Side-chain preferences of a nanobody modelled against an actinomycete ferredoxin

The target was a ferredoxin from Actinomycetota, a member of a family of small iron–sulfur proteins that carry electrons. The site lay across helices and adjoining loops, where aspartates and glutamates accompanied a nonpolar surface of leucine, alanine, proline and methionine.

The target sequence, possibly one domain of the protein, was: MTYVIGKECVDVVEKSCMQECPVDCIYEGARSMYINPDECVDCGACKLACRVEAIYWEGDLPEDELAHLADNAAFFEQVLPGRDAPLGTPGGASTVGRIGVDTPMVAGMPANESSNHRPENR

The starting nanobody was: EVQLVESGGGLVQPGRSLTLSCAASGFTLSTYLMGWYRQAPGKQRELVAAIFRDFTRYADSVKGRFTISRDNAKNSIYLQMNSLRPEDTALYYCARYSVFRGGNPDVWGQGTQVTVSS

Backbone model:
Amino acid sequence: MTYVIGKECVDVVEKSCMQECPVDCIYEGARSMYINPDECVDCGACKLACRVEAIYWEGDLPEDELAHLADNAAFFEQVLPGRDAPLGTPGGASTVGRIGVDTPMVAGMPANESSNHRPENR
Amino acid sequence: EVQLVESGGGLVQPGRSLTLSCAASGFTLSTYLMGWYRQAPGKQRELVAAIFRDFTRYADSVKGRFTISRDNAKNSIYLQMNSLRPEDTALYYCARYSVFRGGNPDVWGQGTQVTVSS
Repeated sequence: MTYVIGKECVDVVEKSCMQECPVDCIYEGARSMYINPDECVDCGACKLACRVEAIYWEGDLPEDELAHLADNAAFFEQVLPGRDAPLGTPGGASTVGRIGVDTPMVAGMPANESSNHRPENR
Repeated sequence: EVQLVESGGGLVQPGRSLTLSCAASGFTLSTYLMGWYRQAPGKQRELVAAIFRDFTRYADSVKGRFTISRDNAKNSIYLQMNSLRPEDTALYYCARYSVFRGGNPDVWGQGTQVTVSS
């Protein structure tokens, strides 16, 4: 089981989630954040901390965000631009710092300035 | 070059079972979120089941009756459909989710027809 950072984080990158992760498994790209599914311990603190409600437990993912489940994993499993090997399981975001690049999916998403607003449930 | 090919559809009586297969070529299926969709006449295409690694998702209408699975060695996914109902009659599609267009499949098979009728 894992938590997933979805489209609401793109171009927002609020980062409260990083400080709340007990295993430091949330990594910064350029336009978004990524949770390593092999490091995540399913605690949910990141979801509670995220001010734009971009973080989902995998079982609660909306249908239109299912692709982010595979994309968060791909950030660590695929060779990102400017690198020679996949990130794998680095063992903590603080050990590697800001990655500064995105997966192809996130890099190709349109810019969205309205994502600065927290979604309303009403 | 990238292809999905469904098979295993047919005409069956209510309460019976079918297994659908989807063979992928031109890519490694295990690295993608994969799904089964269906479209009944006059209706919109709907997600039936999805799979990625050990994650699975089912439409409420099929939970407990349908099971999605993956065989990495055969580069294939399957849909085991039990306790079939007339409402399950549809053209069933295998789909691969895009790595470039969040939330939407980008590769579809041609579909396999499932008809559940007395």

Residues were numbered sequentially along each chain, not by an antibody scheme. Every structure and outcome came from computational prediction, and none was measured in an assay. Each mutant was made from, and compared with, the best binder up to that point, called the working design.

Phe100→Glu, in the binder's CDR3 loop, was expected to leave the strength of the complex about unchanged. The phenylalanine had rested against target Pro104, whereas the glutamate only grazed Pro104 and Met105. The ring's contact therefore seemed dispensable, although the edit was not retained.

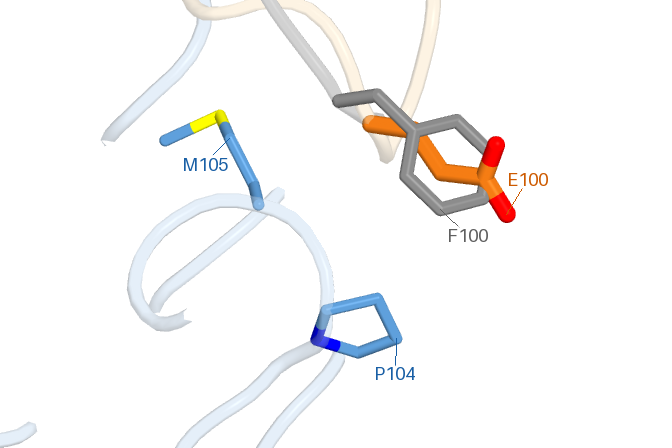
Phe100→Glu beside target Pro104 and Met105, with the old side chain gray, the new one orange and target residues blue. These views use one predicted model apiece and draw its polar contacts as dashes; the text follows the consensus of the predictions, so the two can differ.

There was reason to expect that Phe55→Gly, in CDR2, made binding weaker. The ring had lain against target Glu58, Leu66 and Leu69, and without it the binder could not be placed reliably. Glycine has no side chain to cover those leucines, which probably explained the loss. Phe55 stayed.

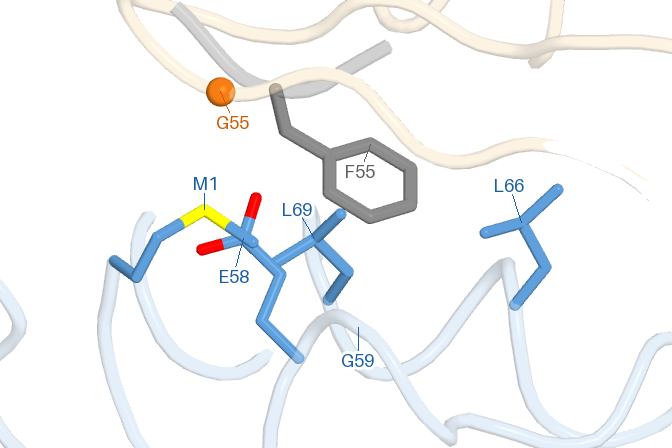
Phe55→Gly with target Met1, Glu58, Gly59, Leu66 and Leu69.

Per the model, Val99→Leu + Gly103→Tyr, both in CDR3, probably left recognition of the target intact. Val99 had shared a main-chain hydrogen bond with target Met105, while Leu99 merely brushed Pro104 and Met105. Gly103 had scarcely reached target Ala67, but the tyrosine spread over Asp64, Glu65, Ala67, His68 and Met109 and hydrogen-bonded to His68. Binder Arg53 also gained contact with target Pro37. Gains and losses may have cancelled, and the pair was set aside.

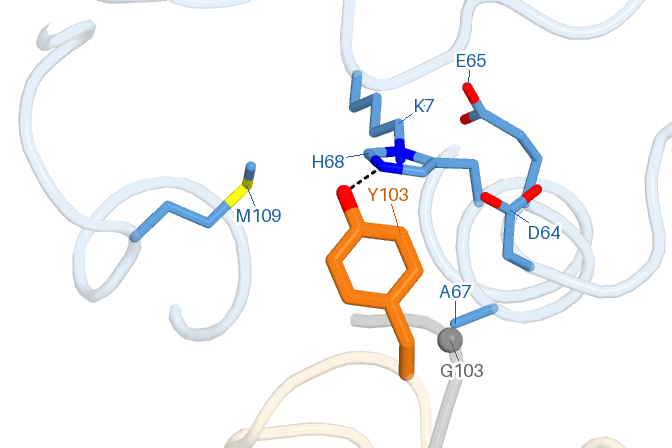
Gly103→Tyr with target Lys7, Asp64, Glu65, Ala67, His68 and Met109.

With Arg53→Leu + Arg57→Met + Gly103→Glu, the binder was predicted to bind far less avidly. In CDR2, Arg53 had formed salt bridges with target Asp38 and Glu77, and Arg57 had hydrogen-bonded to the backbone of target Glu58, Gly59 and Leu61. The mutant had no dependable placement. Removing two positive charges and adding a negative one plausibly suited this acidic site poorly, but the effects could not be separated, and none of the edits was kept.

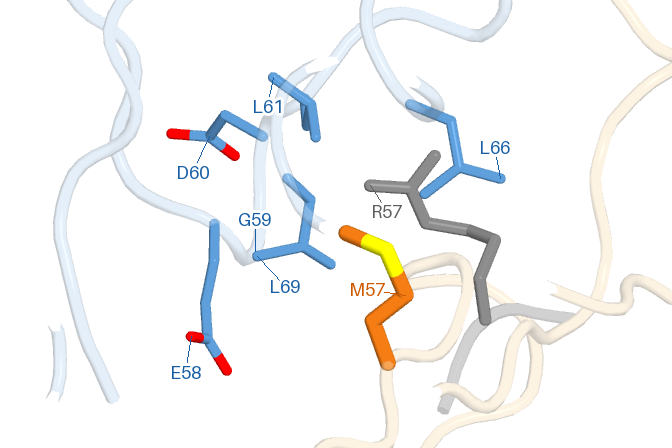
Arg57→Met with target Glu58, Gly59, Asp60, Leu61, Leu66 and Leu69.

With Leu33→Phe, in CDR1, the modelled binder held the target much less firmly. The leucine had fitted against target Leu66, whereas the phenylalanine left the binding geometry uncertain. Both side chains are nonpolar, so the likely difficulty was a larger, rigid ring in a confined space. Leu33 was retained.

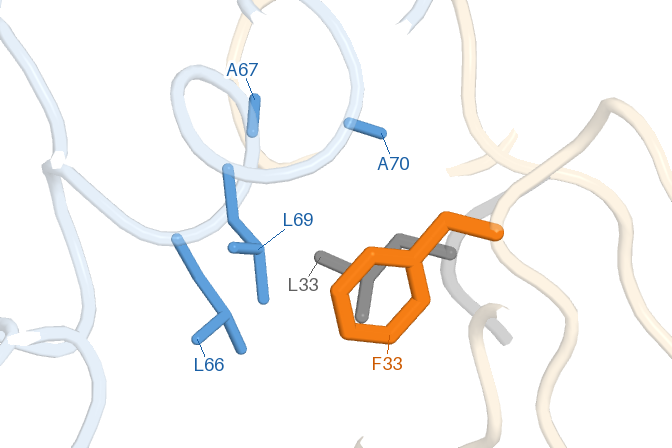
Leu33→Phe with target Leu66, Ala67, Leu69 and Ala70.

Given Asp54→Arg, in CDR2, the binder was predicted to bind the target better. Neither residue touched the target consistently, so direct contacts did not explain the gain. Removing a negative charge near an acidic surface may have eased longer-range repulsion. This mutant became the working design.

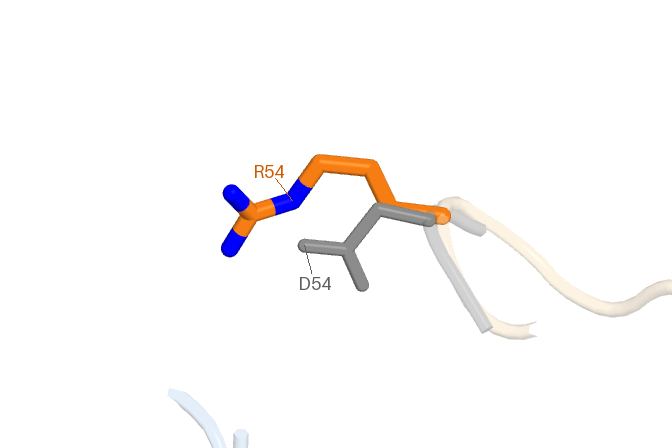
Asp54→Arg, with no target residue near enough to be drawn.

Phe55→Ala was expected to weaken the complex greatly. The ring's packing against target Glu58, Leu66 and Leu69 gave way to an ill-defined arrangement. Like glycine, alanine appeared too small to cover this patch, and the edit was discarded.

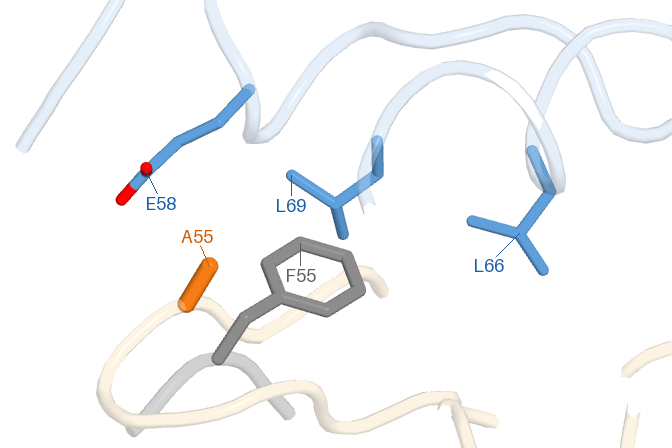
Phe55→Ala with target Glu58, Leu66 and Leu69.

There was reason to expect much weaker binding from Phe52→Ile + Arg57→Phe + Phe100→Ile. Phe52, in CDR2, had covered target Leu69, Ala70 and Ala73, Arg57 had bonded to the target backbone, and Phe100 had met target Pro104. The new contacts could not be assigned with confidence. Isoleucine lacks a flat aromatic face and a phenylalanine side chain cannot replace arginine's hydrogen bonds, but the share of each edit was unknown. The working design stood.

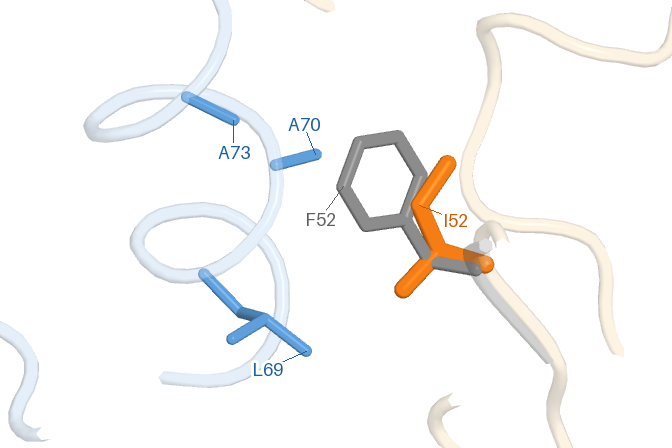
Phe52→Ile, superimposed on the working design's pose, with target Leu69, Ala70 and Ala73.

Per the model, Phe55→Arg + Tyr97→Phe probably impaired recognition severely. Tyr97, in CDR3, had only skimmed target Leu66, against which Phe55 had packed, and the mutant found no convincing position on the target. The earlier losses at position 55 made a charged group among the target's leucines the likelier cause, though it was not tested alone. Neither edit was carried forward.

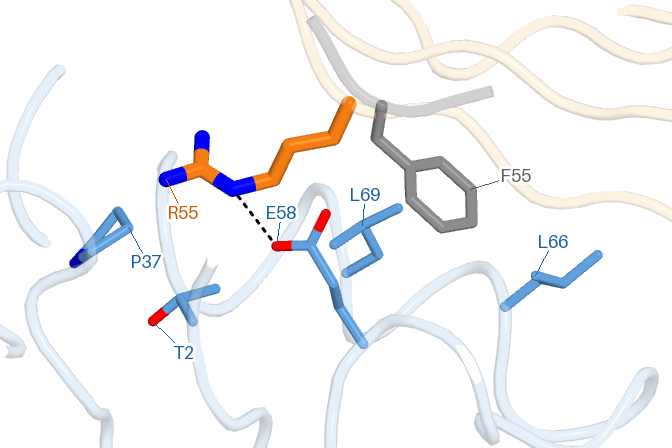
Phe55→Arg with target Thr2, Pro37, Glu58, Leu66 and Leu69.

With Arg57→Met alone, the prediction was for far less avid binding. Methionine settled against target Leu61, Glu63 and Leu66, but the hydrogen bonds to the backbone of Glu58, Gly59 and Leu61 were gone. Arginine can donate to several carbonyl oxygens at once, and nonpolar contact apparently could not compensate. This suggested that losing Arg57 had also hurt the earlier combinations. The arginine remained.

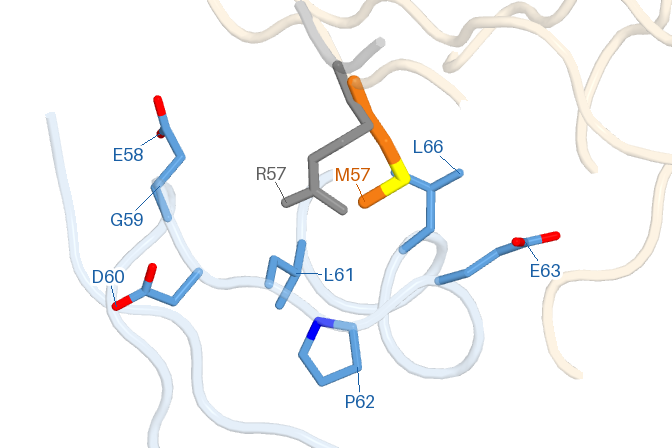
Arg57→Met with target Glu58 through Glu63 and Leu66.

With Gly103→Ile, the binder was computed to hold the target much less firmly. Glycine had lightly touched target Ala67 and Met105. Isoleucine pressed against Ala67, but binder Arg57 lost its hydrogen bonds to target Glu58 and Gly59. Because tyrosine had been tolerated here alongside Val99→Leu, size alone was an unlikely explanation. Branching close to the backbone may instead have shifted the loop and the seating of the binder. Gly103 was kept.

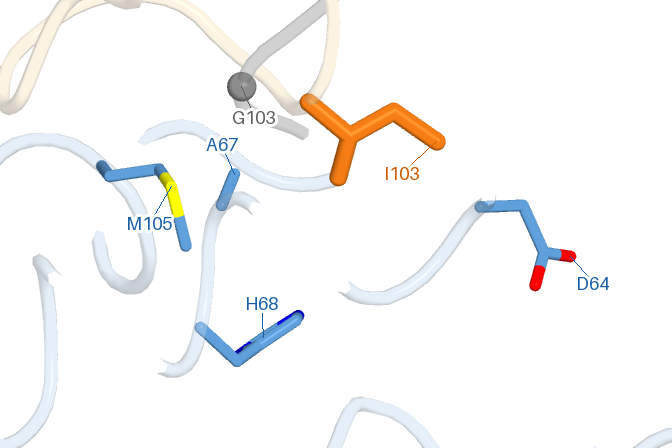
Gly103→Ile with target Asp64, Ala67, His68 and Met105.

Given Leu33→Tyr + Ser98→Phe + Gly102→Trp, the binder was predicted to bind far worse. Leu33 had sat against target Leu66, while in CDR3 Ser98 had grazed target Met105, and Gly102 had grazed Ala67, Met105 and Met109. No trustworthy arrangement emerged with the three aromatic residues. A ring at position 33 had already been damaging alone, so little could be inferred about the other two edits. All were dropped.

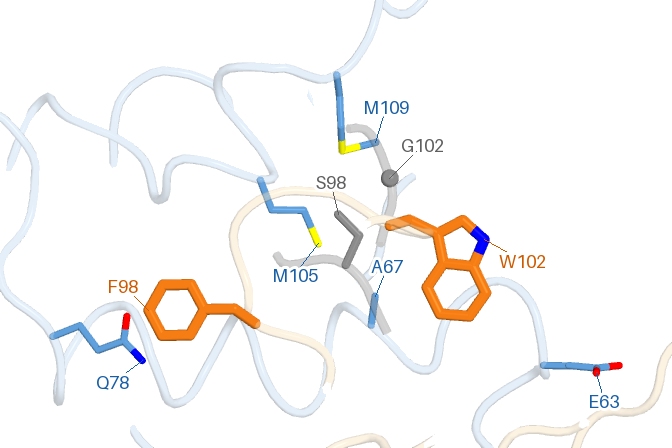
Ser98→Phe + Gly102→Trp with target Glu63, Ala67, Gln78, Met105 and Met109.

Phe55→His + Arg57→Lys + Gly103→Phe was expected to weaken the complex markedly. The edits altered the ring over the target's leucines, the donor to its backbone and the glycine near its Ala67, and the binder's placement became unreliable. Histidine is smaller and more polar than phenylalanine, and lysine lacks arginine's broad, planar array of donors. Preserving a ring and a charge may thus have been insufficient, although Phe103 could also have contributed. The working design was unchanged.

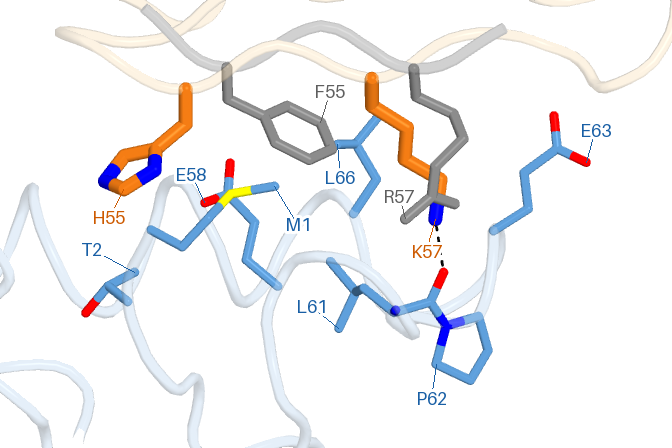
Phe55→His + Arg57→Lys with target Met1, Thr2, Glu58, Leu61, Pro62, Glu63 and Leu66.

There was reason to expect that Arg101→Tyr, in CDR3, made binding stronger. The arginine had made only glancing contact with target Met105, whereas the tyrosine lay against Gly108, Met109 and Pro110. An aromatic face probably suited this uncharged stretch better than a cation did, despite the target's overall acidity. The edit joined Arg54 in the working design.

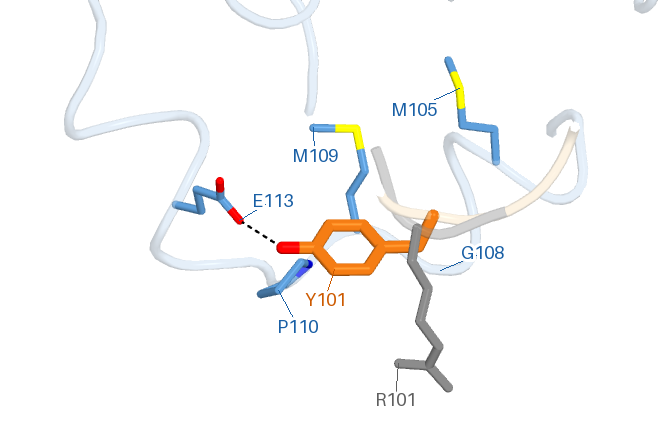
Arg101→Tyr with target Met105, Gly108, Met109, Pro110 and Glu113.

Per the model, Val99→Leu + Phe100→Glu + Gly102→Pro probably enhanced recognition. Leu99 packed against target Ala70 in place of valine's main-chain bond to Met105, and Glu100 gave up close contact with target Pro104. Pro102 nestled against target Met105 and Met109, where glycine had made no lasting contact. Binder Arg53 and Tyr97 also closed onto target Pro37 and Leu66, respectively. Proline may have stiffened the loop while adding nonpolar surface, but no mutant isolated its effect. All three edits were carried forward.

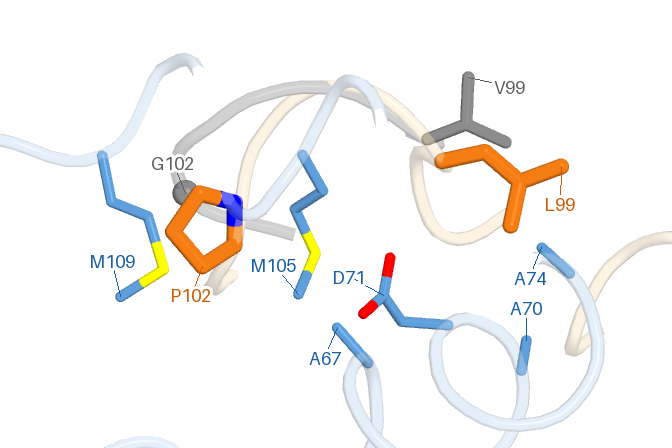
Val99→Leu + Gly102→Pro with target Ala67, Ala70, Asp71, Ala74, Met105 and Met109.

With Arg54→Ser + Tyr97→Trp, the binder was predicted to bind more avidly. Position 54 still had no consistent partner, while the tryptophan kept tyrosine's contact with target Leu66 and extended to Ala67. The larger ring offered a plausible explanation, and serine did not restore the original negative charge, but the contributions were not separated. Both edits were adopted.

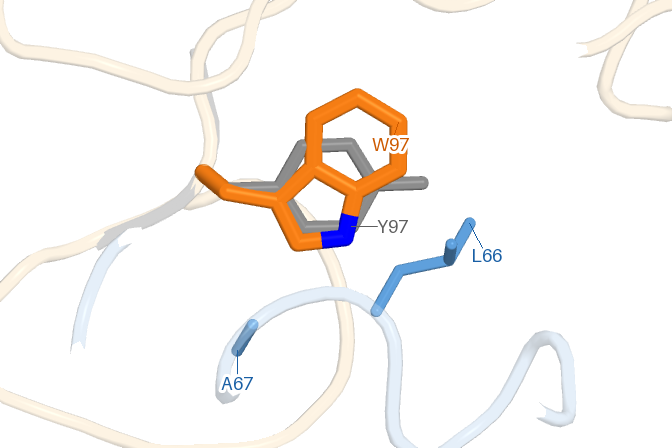
Tyr97→Trp with target Leu66 and Ala67.

This mutant was the best design overall, with a confidently modelled interface and far better predicted binding than the starting nanobody. It differed from the start by Asp54→Ser + Tyr97→Trp + Val99→Leu + Phe100→Glu + Arg101→Tyr + Gly102→Pro.

Its sequence was: EVQLVESGGGLVQPGRSLTLSCAASGFTLSTYLMGWYRQAPGKQRELVAAIFRSFTRYADSVKGRFTISRDNAKNSIYLQMNSLRPEDTALYYCARWSLEYPGNPDVWGQGTQVTVSS

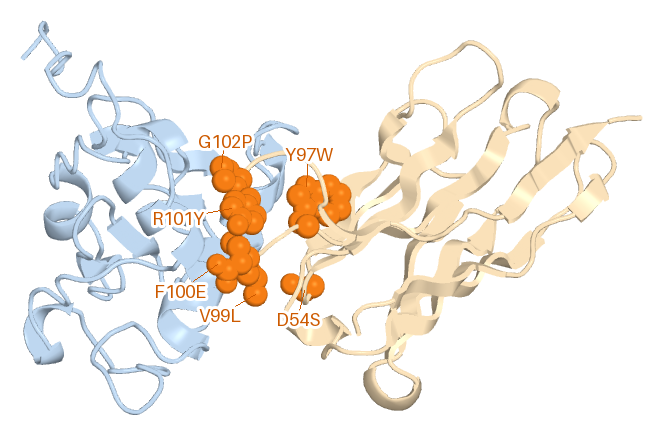
The final complex, with the target pale blue, the binder pale orange and side chains that differ from the start as orange spheres.

Taken together, the predictions favored a binder anchored by CDR2. Aromatic Phe52 and Phe55 covered the helical surface around target Leu66, Leu69, Ala70 and Ala73, Arg53 paired with target Asp38 and Glu77, and Arg57 donated hydrogen bonds to the target backbone. Binder Leu33 met target Leu66, and framework Leu47, which was never varied, met target Glu63. In CDR3 the favored combination was largely nonpolar, with Trp97 on target Leu66 and Ala67, Pro102 on target Met105 and Met109, and Leu99 on target Ala70, its main-chain bond to Met105 present in the final model. Tyrosine was preferred to arginine at binder position 101, although its packing was not among the principal final contacts, and position 100 tolerated glutamate.

The predictions argued against a small residue at binder position 55, a ring at 33, aspartate at 54, isoleucine at 103 and the exchange of Arg57's hydrogen bonds for nonpolar contact. They favored adding packing through CDR3 while leaving the phenylalanines and arginines that anchored CDR2 undisturbed.